# Reworking a Nanobody Against an Archaeal Peptidase C39 Domain-Containing Protein

Target, a peptidase C39 domain-containing protein from Archaea: MNIRLPYFKQENWYTCGPACLRMVLAFFGVTRTESEVKAACGTTELGTTPMQISAAAQKSGLKSTSVKNANIDDLKQEIKEGKPVIALVDSSYLYGGVSGFGHFIVILGFTDEELVYHDPDVSEGKFMKCKLETFNAAWNATRCWMIKIEKE

Starting nanobody, numbered straight along the chain: QVQLVESGGGLVQAGASLRLSCAASGSISDDDEYIMGWYRQAPGKQRELVAAISHNGINTNYADSVKGRFTISRDRAKNMVYLQMNSLKPEDTAVYYCNFFDLEASEDGDSWGQGTQVTVSS

This is the structural model for those sequences.
Amino acid sequence: MNIRLPYFKQENWYTCGPACLRMVLAFFGVTRTESEVKAACGTTELGTTPMQISAAAQKSGLKSTSVKNANIDDLKQEIKEGKPVIALVDSSYLYGGVSGFGHFIVILGFTDEELVYHDPDVSEGKFMKCKLETFNAAWNATRCWMIKIEKE
Amino acid sequence: QVQLVESGGGLVQAGASLRLSCAASGSISDDDEYIMGWYRQAPGKQRELVAAISHNGINTNYADSVKGRFTISRDRAKNMVYLQMNSLKPEDTAVYYCNFFDLEASEDGDSWGQGTQVTVSS
């Protein structure tokens, strides 16, 4: 079962964090432009940190925490409870290419073998799928950050 | 709290090379995630990113105006970051600032050096 949330493609090459947060905010009924979310996060050309994303979610009236070195079972539990999860990954594991400073995606669902996500940077980046072992490799490369967001 | 000290600036002729150094000290752990980099500010202009390098030295980013001419590198053991500037042009004239950006910050994660002047004469 996949969590249903709107998809918003990132508007700039460095705004994957704000784009992911924008999608999750919309899921919780909070409508924002990328420019507004970018400002709330303090995003620069170097991107956005996980802690900046959770702080911006809090400013929007939601509960949010960022977890470093999270495990896959905790991530799966959030999804089972109907809560999308923002994850920081090394996208070169997903699509090849050169590793950057990290890339944010929104996790929406899983099976025993696959994970379903929105990727704000990829053309047609909604409801993408990857093998769980591929996600784990990509996620471990960036120290397994997940951002938890929920209603108060 | 991270302290940053730049060195290596000066006056050079167009086409010359310079190497800027930045020494970082303070509370930096091997497990910390951060980006170090160089920004520059010319008179009357905003500070702009020149080059950045990840804490482990693997990932880099360069402004288009300096690609192929400038190289950022680091020495993790000495907590040093370097900017090798080749084929310098008068438009590279600016104060160059070392930057430390804490990837785990929830607010302002930037620490800045005092800056070092680079002047390129024609």

Every structure here is modelled, and every effect on binding comes from a computed score of the interface, not from an experiment.

## Trial 1: asparagine 59 to phenylalanine, asparagine 61 to serine, aspartate 102 to serine, glutamate 104 to aspartate

Q: The baseline is the starting nanobody. In its CDR2, the Asn59 side chain hydrogen-bonds to the backbone of the target's Ser99 and Gly100 and lies against Gly100 and Phe101; Asn61 also rests on Phe101. In CDR3, Asp102 only grazes the target's Thr49, while Glu104 forms a salt bridge with Lys68 and packs on Trp145. Do these four changes confer improved recognition of the target?

A: No, recognition is predicted to worsen by a large margin, and the baseline stays. The model finds no trustworthy placement for the new residues, so no new contacts can be read. One inference is that phenylalanine, lacking asparagine's amide, cannot replace the hydrogen bonds at 59, but four changes came together.

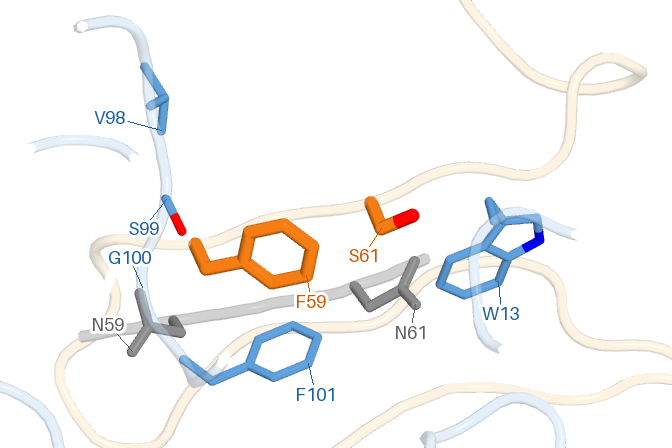
Asparagine 59 to phenylalanine and asparagine 61 to serine, near the target's Trp13, Val98, Ser99, Gly100 and Phe101; old side chains are gray, new ones orange and target residues blue. Throughout, dashed lines are the polar contacts of just the one model drawn; a bond that most other predictions lack is treated as absent in the text.

## Trial 2: asparagine 59 to alanine, threonine 60 to methionine, glutamate 107 to leucine

Q: Asn59 still holds the Ser99 and Gly100 backbone and touches Phe101. Its neighbor Thr60 has only a marginal contact with Phe101. In CDR3, Glu107 hydrogen-bonds to the target's Gln52 through its own backbone. Is this set something I'd regret ordering, binding-wise?

A: Probably; binding is predicted to get worse, and the baseline stays. Again the modelled placement is too uncertain to give new contacts. Alanine has no polar side chain to reach the loop's backbone, which may contribute, though the trial does not isolate it.

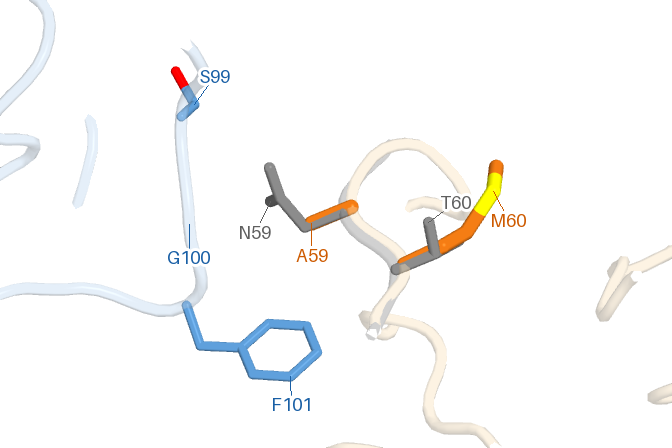
Asparagine 59 to alanine and threonine 60 to methionine, laid onto the earlier design's pose, with the target's Ser99, Gly100 and Phe101.

## Trial 3: asparagine 59 to lysine, glycine 109 to proline

Q: Position 59 keeps the contacts already described. Gly109, in CDR3, has no steady contact with the target. Estimate whether this pair improves, impairs, or maintains binding.

A: It likely improves binding, by a large margin, and both changes join the baseline. Lys59 is modelled in a salt bridge with the target's Asp90, while still hydrogen-bonding to the Gly100 backbone and packing on Phe101. Pro109 now packs on Gln52, although Glu107 loses its backbone hydrogen bond there. Lysine's positive charge plausibly suits Asp90, but the gain belongs to the pair.

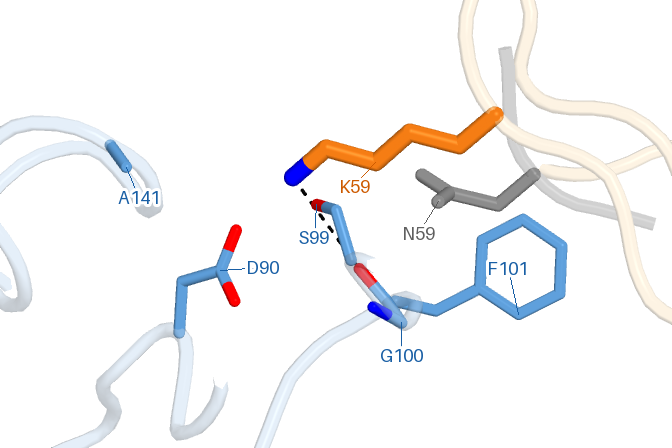
Asparagine 59 to lysine, with the target's Asp90, Ser99, Gly100, Phe101 and Ala141.

## Trial 4: glutamate 33 to tryptophan, alanine 105 to threonine, serine 106 to threonine

Q: Glu33, in CDR1, packs on the target's Arg143 and forms a salt bridge with it. In CDR3, Ala105 hydrogen-bonds to Thr49 through its backbone, and Ser106 packs on Met51. Do these changes confer improved recognition?

A: No, recognition is predicted to worsen greatly, so the baseline stays. Trp33 turns to Phe101, Gly102 and Thr142, while both new threonines keep the old contacts. Lys59 loses its salt bridge with Asp90. A likely factor is that neutral tryptophan cannot pair with Arg143's charge.

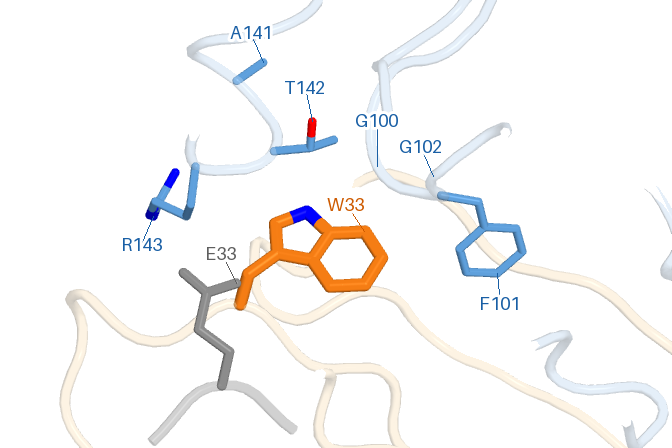
Glutamate 33 to tryptophan, with the target's Gly100, Phe101, Gly102, Ala141, Thr142 and Arg143.

## Trial 5: alanine 52 to valine, threonine 60 to tyrosine, leucine 103 to threonine, glutamate 104 to serine

Q: In CDR2, Ala52 packs on the target's Phe101 and Thr60 just reaches it. In CDR3, Leu103 lightly touches Thr49 and Pro50, while Glu104 packs on Lys68 and Trp145 and forms a salt bridge with Lys68. Would I regret ordering this combination?

A: Probably; binding is predicted to get much worse, and nothing is carried forward. Val52, Tyr60 and Thr103 keep much the same contacts as before. Ser104 still packs on Trp145 but has lost Lys68. Serine carries no charge to pair with that lysine, a plausible part of the loss.

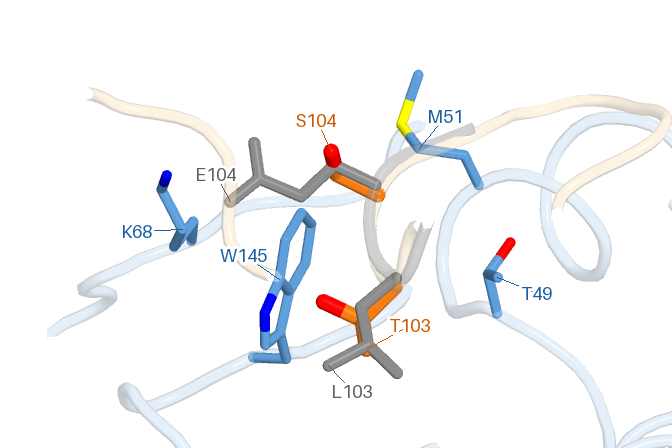
Glutamate 104 to serine and leucine 103 to threonine, with the target's Thr49, Met51, Lys68 and Trp145.

## Trial 6: glutamate 33 to aspartate, lysine 59 to threonine, asparagine 99 to phenylalanine

Q: Glu33 pairs with the target's Arg143. Lys59 pairs with Asp90, hydrogen-bonds to the Gly100 backbone and packs on Phe101. Asn99, in CDR3, has only a faint contact with Leu46. Estimate whether the set improves, impairs, or maintains binding.

A: It likely improves binding, and all three changes enter the baseline. Asp33 packs on Arg143 and hydrogen-bonds to Trp145, Thr59 packs on Ser99 and Phe101, and Phe99 packs on Leu46. Nearby, the binder's Asp31 gains a salt bridge with Lys68. Phenylalanine offers Leu46 a larger nonpolar surface, but no single change can claim the gain.

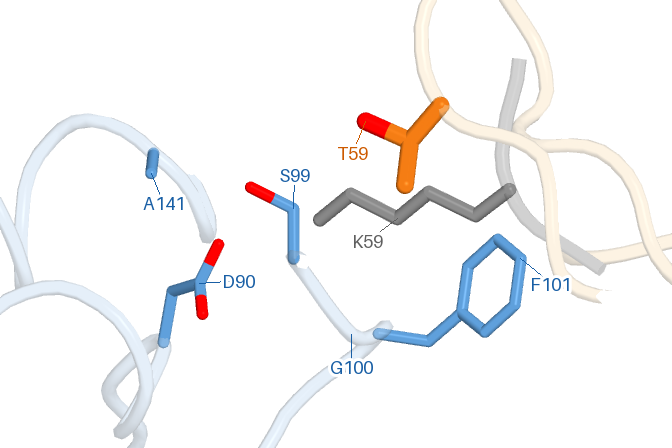
Lysine 59 to threonine, with the target's Asp90, Ser99, Gly100, Phe101 and Ala141.

## Trial 7: aspartate 33 to methionine, phenylalanine 99 to asparagine, leucine 103 to isoleucine

Q: Asp33 packs on the target's Arg143 and hydrogen-bonds to Trp145; Phe99 packs on Leu46; Leu103 packs on Pro50. Do these changes confer improved recognition?

A: No; recognition is predicted to be about the same, and the baseline stays. Met33 packs on Thr142 and Arg143, Asn99 falls back to a light touch on Leu46, and Ile103 makes only loose contacts. Asp31 loses its salt bridge with Lys68, while the binder's Ile35 and Leu49 gain packing on Leu46. These shifts may offset one another.

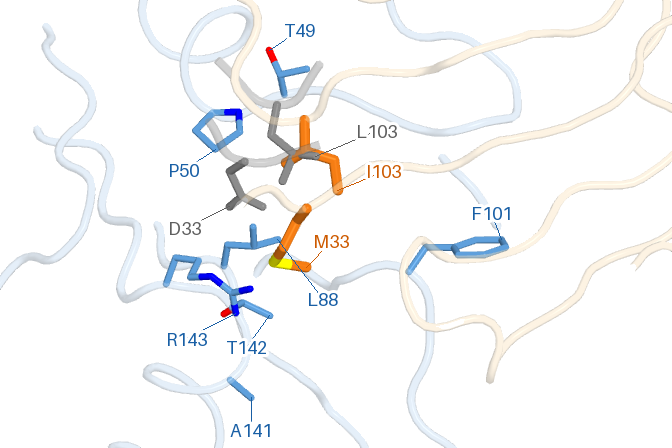
Aspartate 33 to methionine and leucine 103 to isoleucine, with the target's Thr49, Pro50, Leu88, Phe101, Ala141, Thr142 and Arg143.

## Trial 8: aspartate 33 to threonine, aspartate 110 to leucine

Q: Asp33 again starts from its contacts with the target's Arg143 and Trp145. Asp110, in CDR3, hydrogen-bonds to Thr44 and packs on Leu46. Is this pair something I'd regret ordering?

A: Probably; binding is predicted to get much worse, and the baseline stays. Thr33 keeps the hydrogen bond to Trp145 but no longer packs on Arg143. Leu110 keeps Leu46 and loses Thr44, as expected when a nonpolar side chain replaces one that can hydrogen-bond. Which change costs more is unresolved.

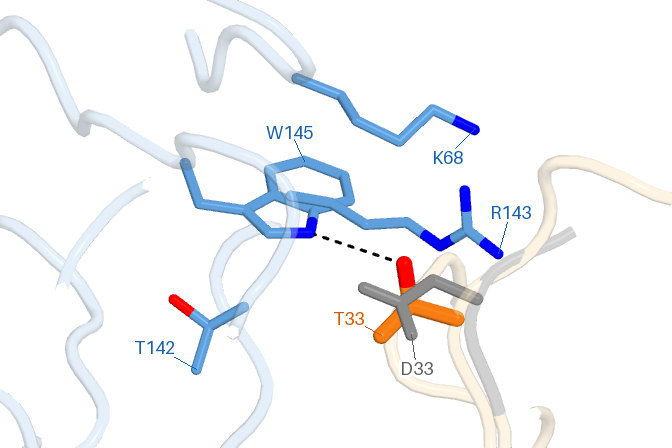
Aspartate 33 to threonine, with the target's Lys68, Thr142, Arg143 and Trp145.

## Trial 9: aspartate 32 to histidine, threonine 59 to lysine, serine 106 to glutamate

Q: Asp32, in CDR1, lightly touches the target's Lys68 and Arg143. Thr59 packs on Ser99 and Phe101, and Ser106 on Met51. Estimate whether these changes improve, impair, or maintain binding.

A: They likely improve binding, and all three are carried forward. Lys59 regains the salt bridge with Asp90, the hydrogen bond to the Gly100 backbone and the packing on Phe101. Glu106 stays on Met51, while His32 has no steady contact. Asp33 now forms a salt bridge with Arg143, though Asp31 loses Lys68. The restored charge pairing at 59 may help, but it is not isolated.

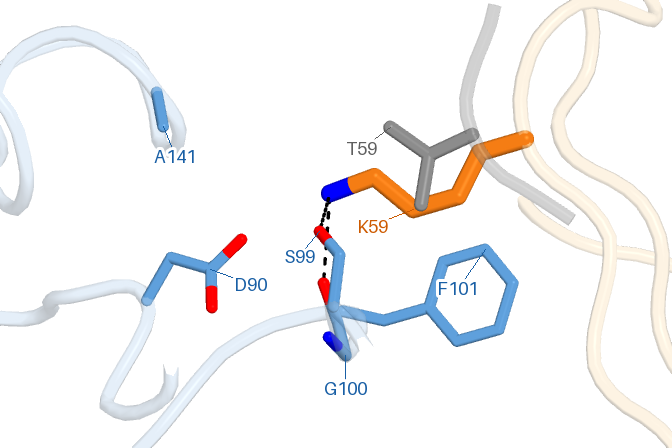
Threonine 59 to lysine, with the target's Asp90, Ser99, Gly100, Phe101 and Ala141.

## Trial 10: aspartate 33 to glutamate, glutamate 104 to glutamine

Q: Asp33 packs on the target's Arg143 and pairs with its charge. Glu104 does the same with Lys68 and also packs on Trp145. Do these changes confer improved recognition?

A: No, recognition is predicted to worsen greatly, so the baseline stays. Glu33 barely reaches Ala141, Thr142 and Arg143; Gln104 keeps Trp145 but loses Lys68. Glutamine is neutral, so it cannot form that salt bridge, and two charge pairings vanish together.

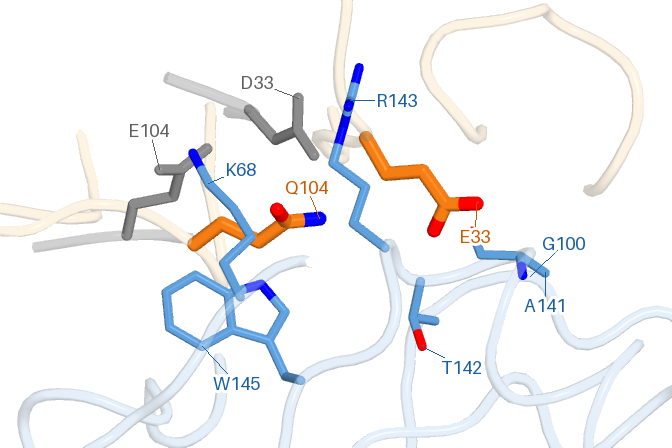
Glutamate 104 to glutamine and aspartate 33 to glutamate, with the target's Lys68, Gly100, Ala141, Thr142, Arg143 and Trp145.

## Trial 11: tyrosine 34 to phenylalanine, isoleucine 58 to arginine

Q: Neither Tyr34, in CDR1, nor Ile58, in CDR2, has a steady contact with the target. Would I regret ordering this pair?

A: Probably; binding is predicted to get worse, and the baseline stays. The new residues make no steady contact either. Glu106 loses Met51, yet Asp31 and Asp33 gain hydrogen bonds, so the contacts do not explain the result.

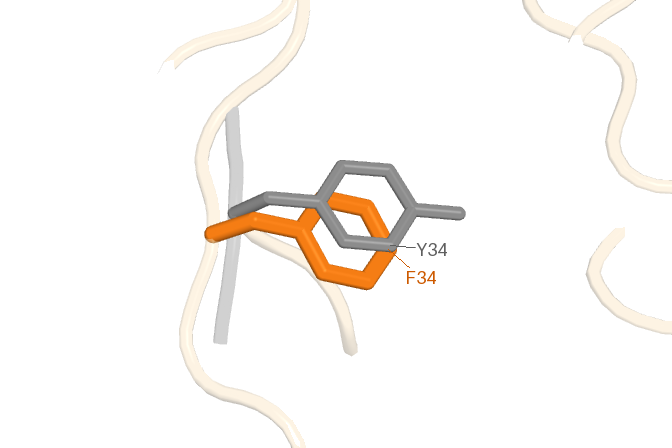
Tyrosine 34 to phenylalanine, with no target residue close enough to be drawn.

## Trial 12: aspartate 33 to threonine, isoleucine 58 to arginine, leucine 103 to valine

Q: Asp33 holds the target's Arg143 by charge and packing. Ile58 has no steady contact, and Leu103 brushes Thr49 and Pro50. Estimate whether the set improves, impairs, or maintains binding.

A: It likely impairs binding, and the baseline stays. Thr33 barely touches Arg143, Arg58 remains without steady contact, and Val103 makes light contacts that now include Leu88. Losing the negative charge opposite Arg143 is a plausible cost, though not a proven cause.

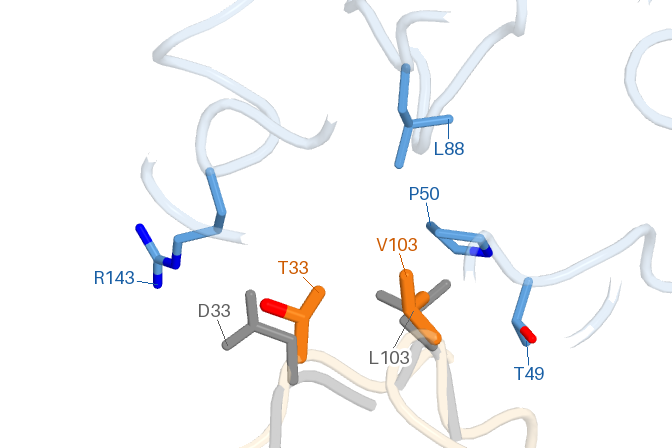
Aspartate 33 to threonine and leucine 103 to valine, with the target's Thr49, Pro50, Leu88 and Arg143.

## Trial 13: aspartate 33 to asparagine, isoleucine 53 to arginine, serine 54 to leucine

Q: Asp33 still pairs with the target's Arg143. In CDR2, Ile53 and Ser54 each graze Phe101. Do these changes confer improved recognition?

A: No; recognition is predicted to be about the same, and the baseline stays. Asn33 packs on Arg143 and hydrogen-bonds to it, Arg53 still only grazes Phe101, and Leu54 packs on it. Asparagine's polar side chain may partly make up for the lost charge.

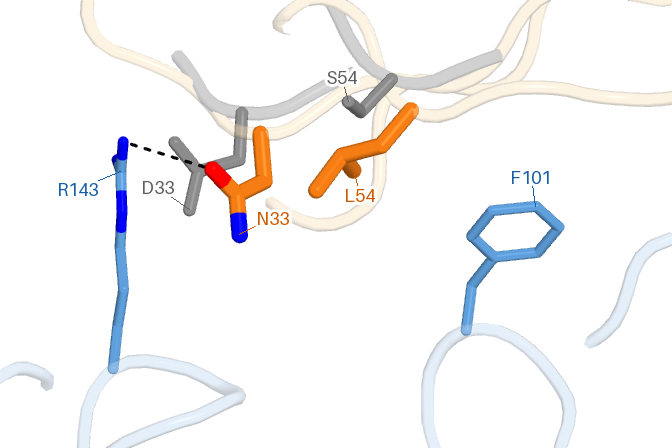
Aspartate 33 to asparagine and serine 54 to leucine, with the target's Phe101 and Arg143.

## Trial 14: aspartate 33 to threonine, histidine 55 to lysine, phenylalanine 99 to asparagine, leucine 103 to valine

Q: Asp33 pairs with the target's Arg143, and Phe99 packs on Leu46. Leu103 has slight contacts with Thr49 and Pro50, and His55, in CDR2, has none that is steady. Would I regret ordering these four?

A: No, they are predicted to improve binding, and all four join the baseline. The whole binder settles differently on the target. Thr33 and Asn99 make only light contacts and Lys55 none that is steady, but Val103 packs on Leu88 and His32 hydrogen-bonds to Arg143. Lys59 gives up its salt bridge with Asp90. With the pose itself moving, no one change can be credited.

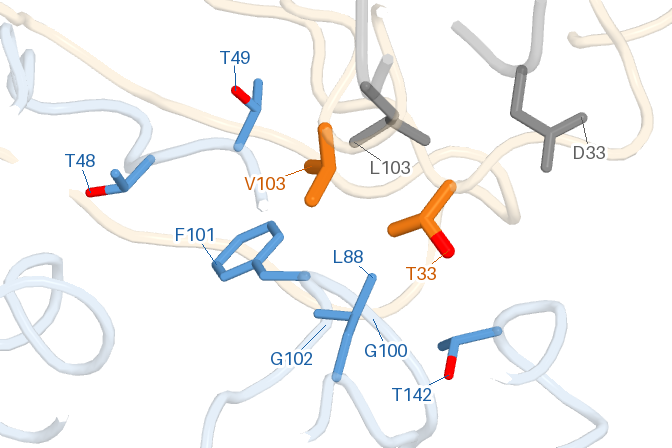
Leucine 103 to valine and aspartate 33 to threonine, with the target's Thr48, Thr49, Leu88, Gly100, Phe101, Gly102 and Thr142.

## Trial 15: histidine 32 to tyrosine, isoleucine 58 to arginine, valine 103 to threonine

Q: His32 packs on the target's Arg143 and hydrogen-bonds to it, Ile58 packs on Val98, and Val103 packs on Leu88. Estimate whether these changes improve, impair, or maintain binding.

A: They likely impair binding, by a large margin, and the baseline stays. Tyr32 has no steady contact, Arg58 barely touches Val98 and Ser99, and Thr103 only brushes Thr49 and Pro50. Arginine and threonine are more polar than the residues they replace, so they plausibly suit Val98 and Leu88 less well.

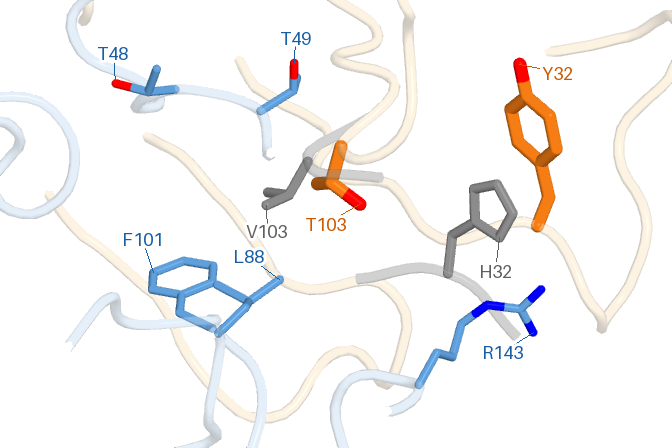
Valine 103 to threonine and histidine 32 to tyrosine, with the target's Thr48, Thr49, Leu88, Phe101 and Arg143.

## The final design

The best design is the baseline set in trial 14, predicted to bind far better than the starting nanobody: QVQLVESGGGLVQAGASLRLSCAASGSISDDHTYIMGWYRQAPGKQRELVAAISKNGIKTNYADSVKGRFTISRDRAKNMVYLQMNSLKPEDTAVYYCNFFDVEAEEDPDSWGQGTQVTVSS

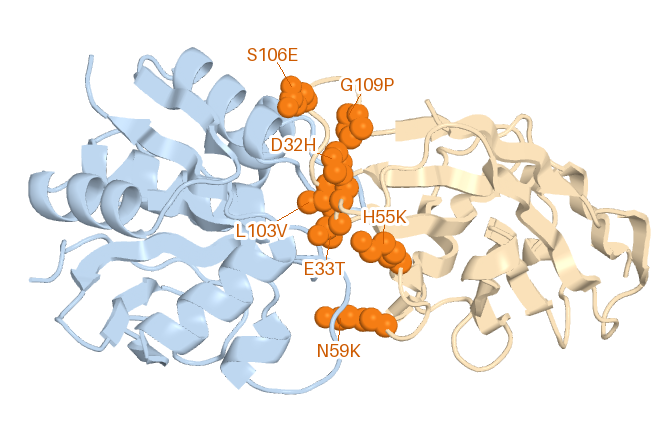
The whole final complex, with the target pale blue, the binder pale orange and the side chains that differ from the start shown as orange spheres.

## What this target wants from a binder

The predictions favor acidic side chains facing the target's Lys68 and Arg143. In the final model, Asp31 and Glu104 pair with Arg143, and Glu106 with Lys68. Keep Glu104: aspartate, serine and glutamine there all came in losing sets, though never alone.

At position 59, favor lysine. It came in with two improving sets, and its long, charged side chain can reach Asp90 or, as in the final model, pack on Val98, Gly100 and Phe101. Threonine also appeared in an improving set; phenylalanine and alanine appeared only in losing ones.

Nonpolar side chains suit the greasy patches: Ile35 on Leu46 and Phe101, Ile58 on Val98, and Val103 on Leu88. Avoid arginine at 58 and threonine at 103, which appeared only in losing sets, again with companions.

Position 33 resists a simple rule. Aspartate arrived with a gain, methionine and asparagine came in sets that changed little, and threonine appeared in two losing sets and one improving set. What suits it seems to depend on its neighbors and on the pose, so judge it together with them.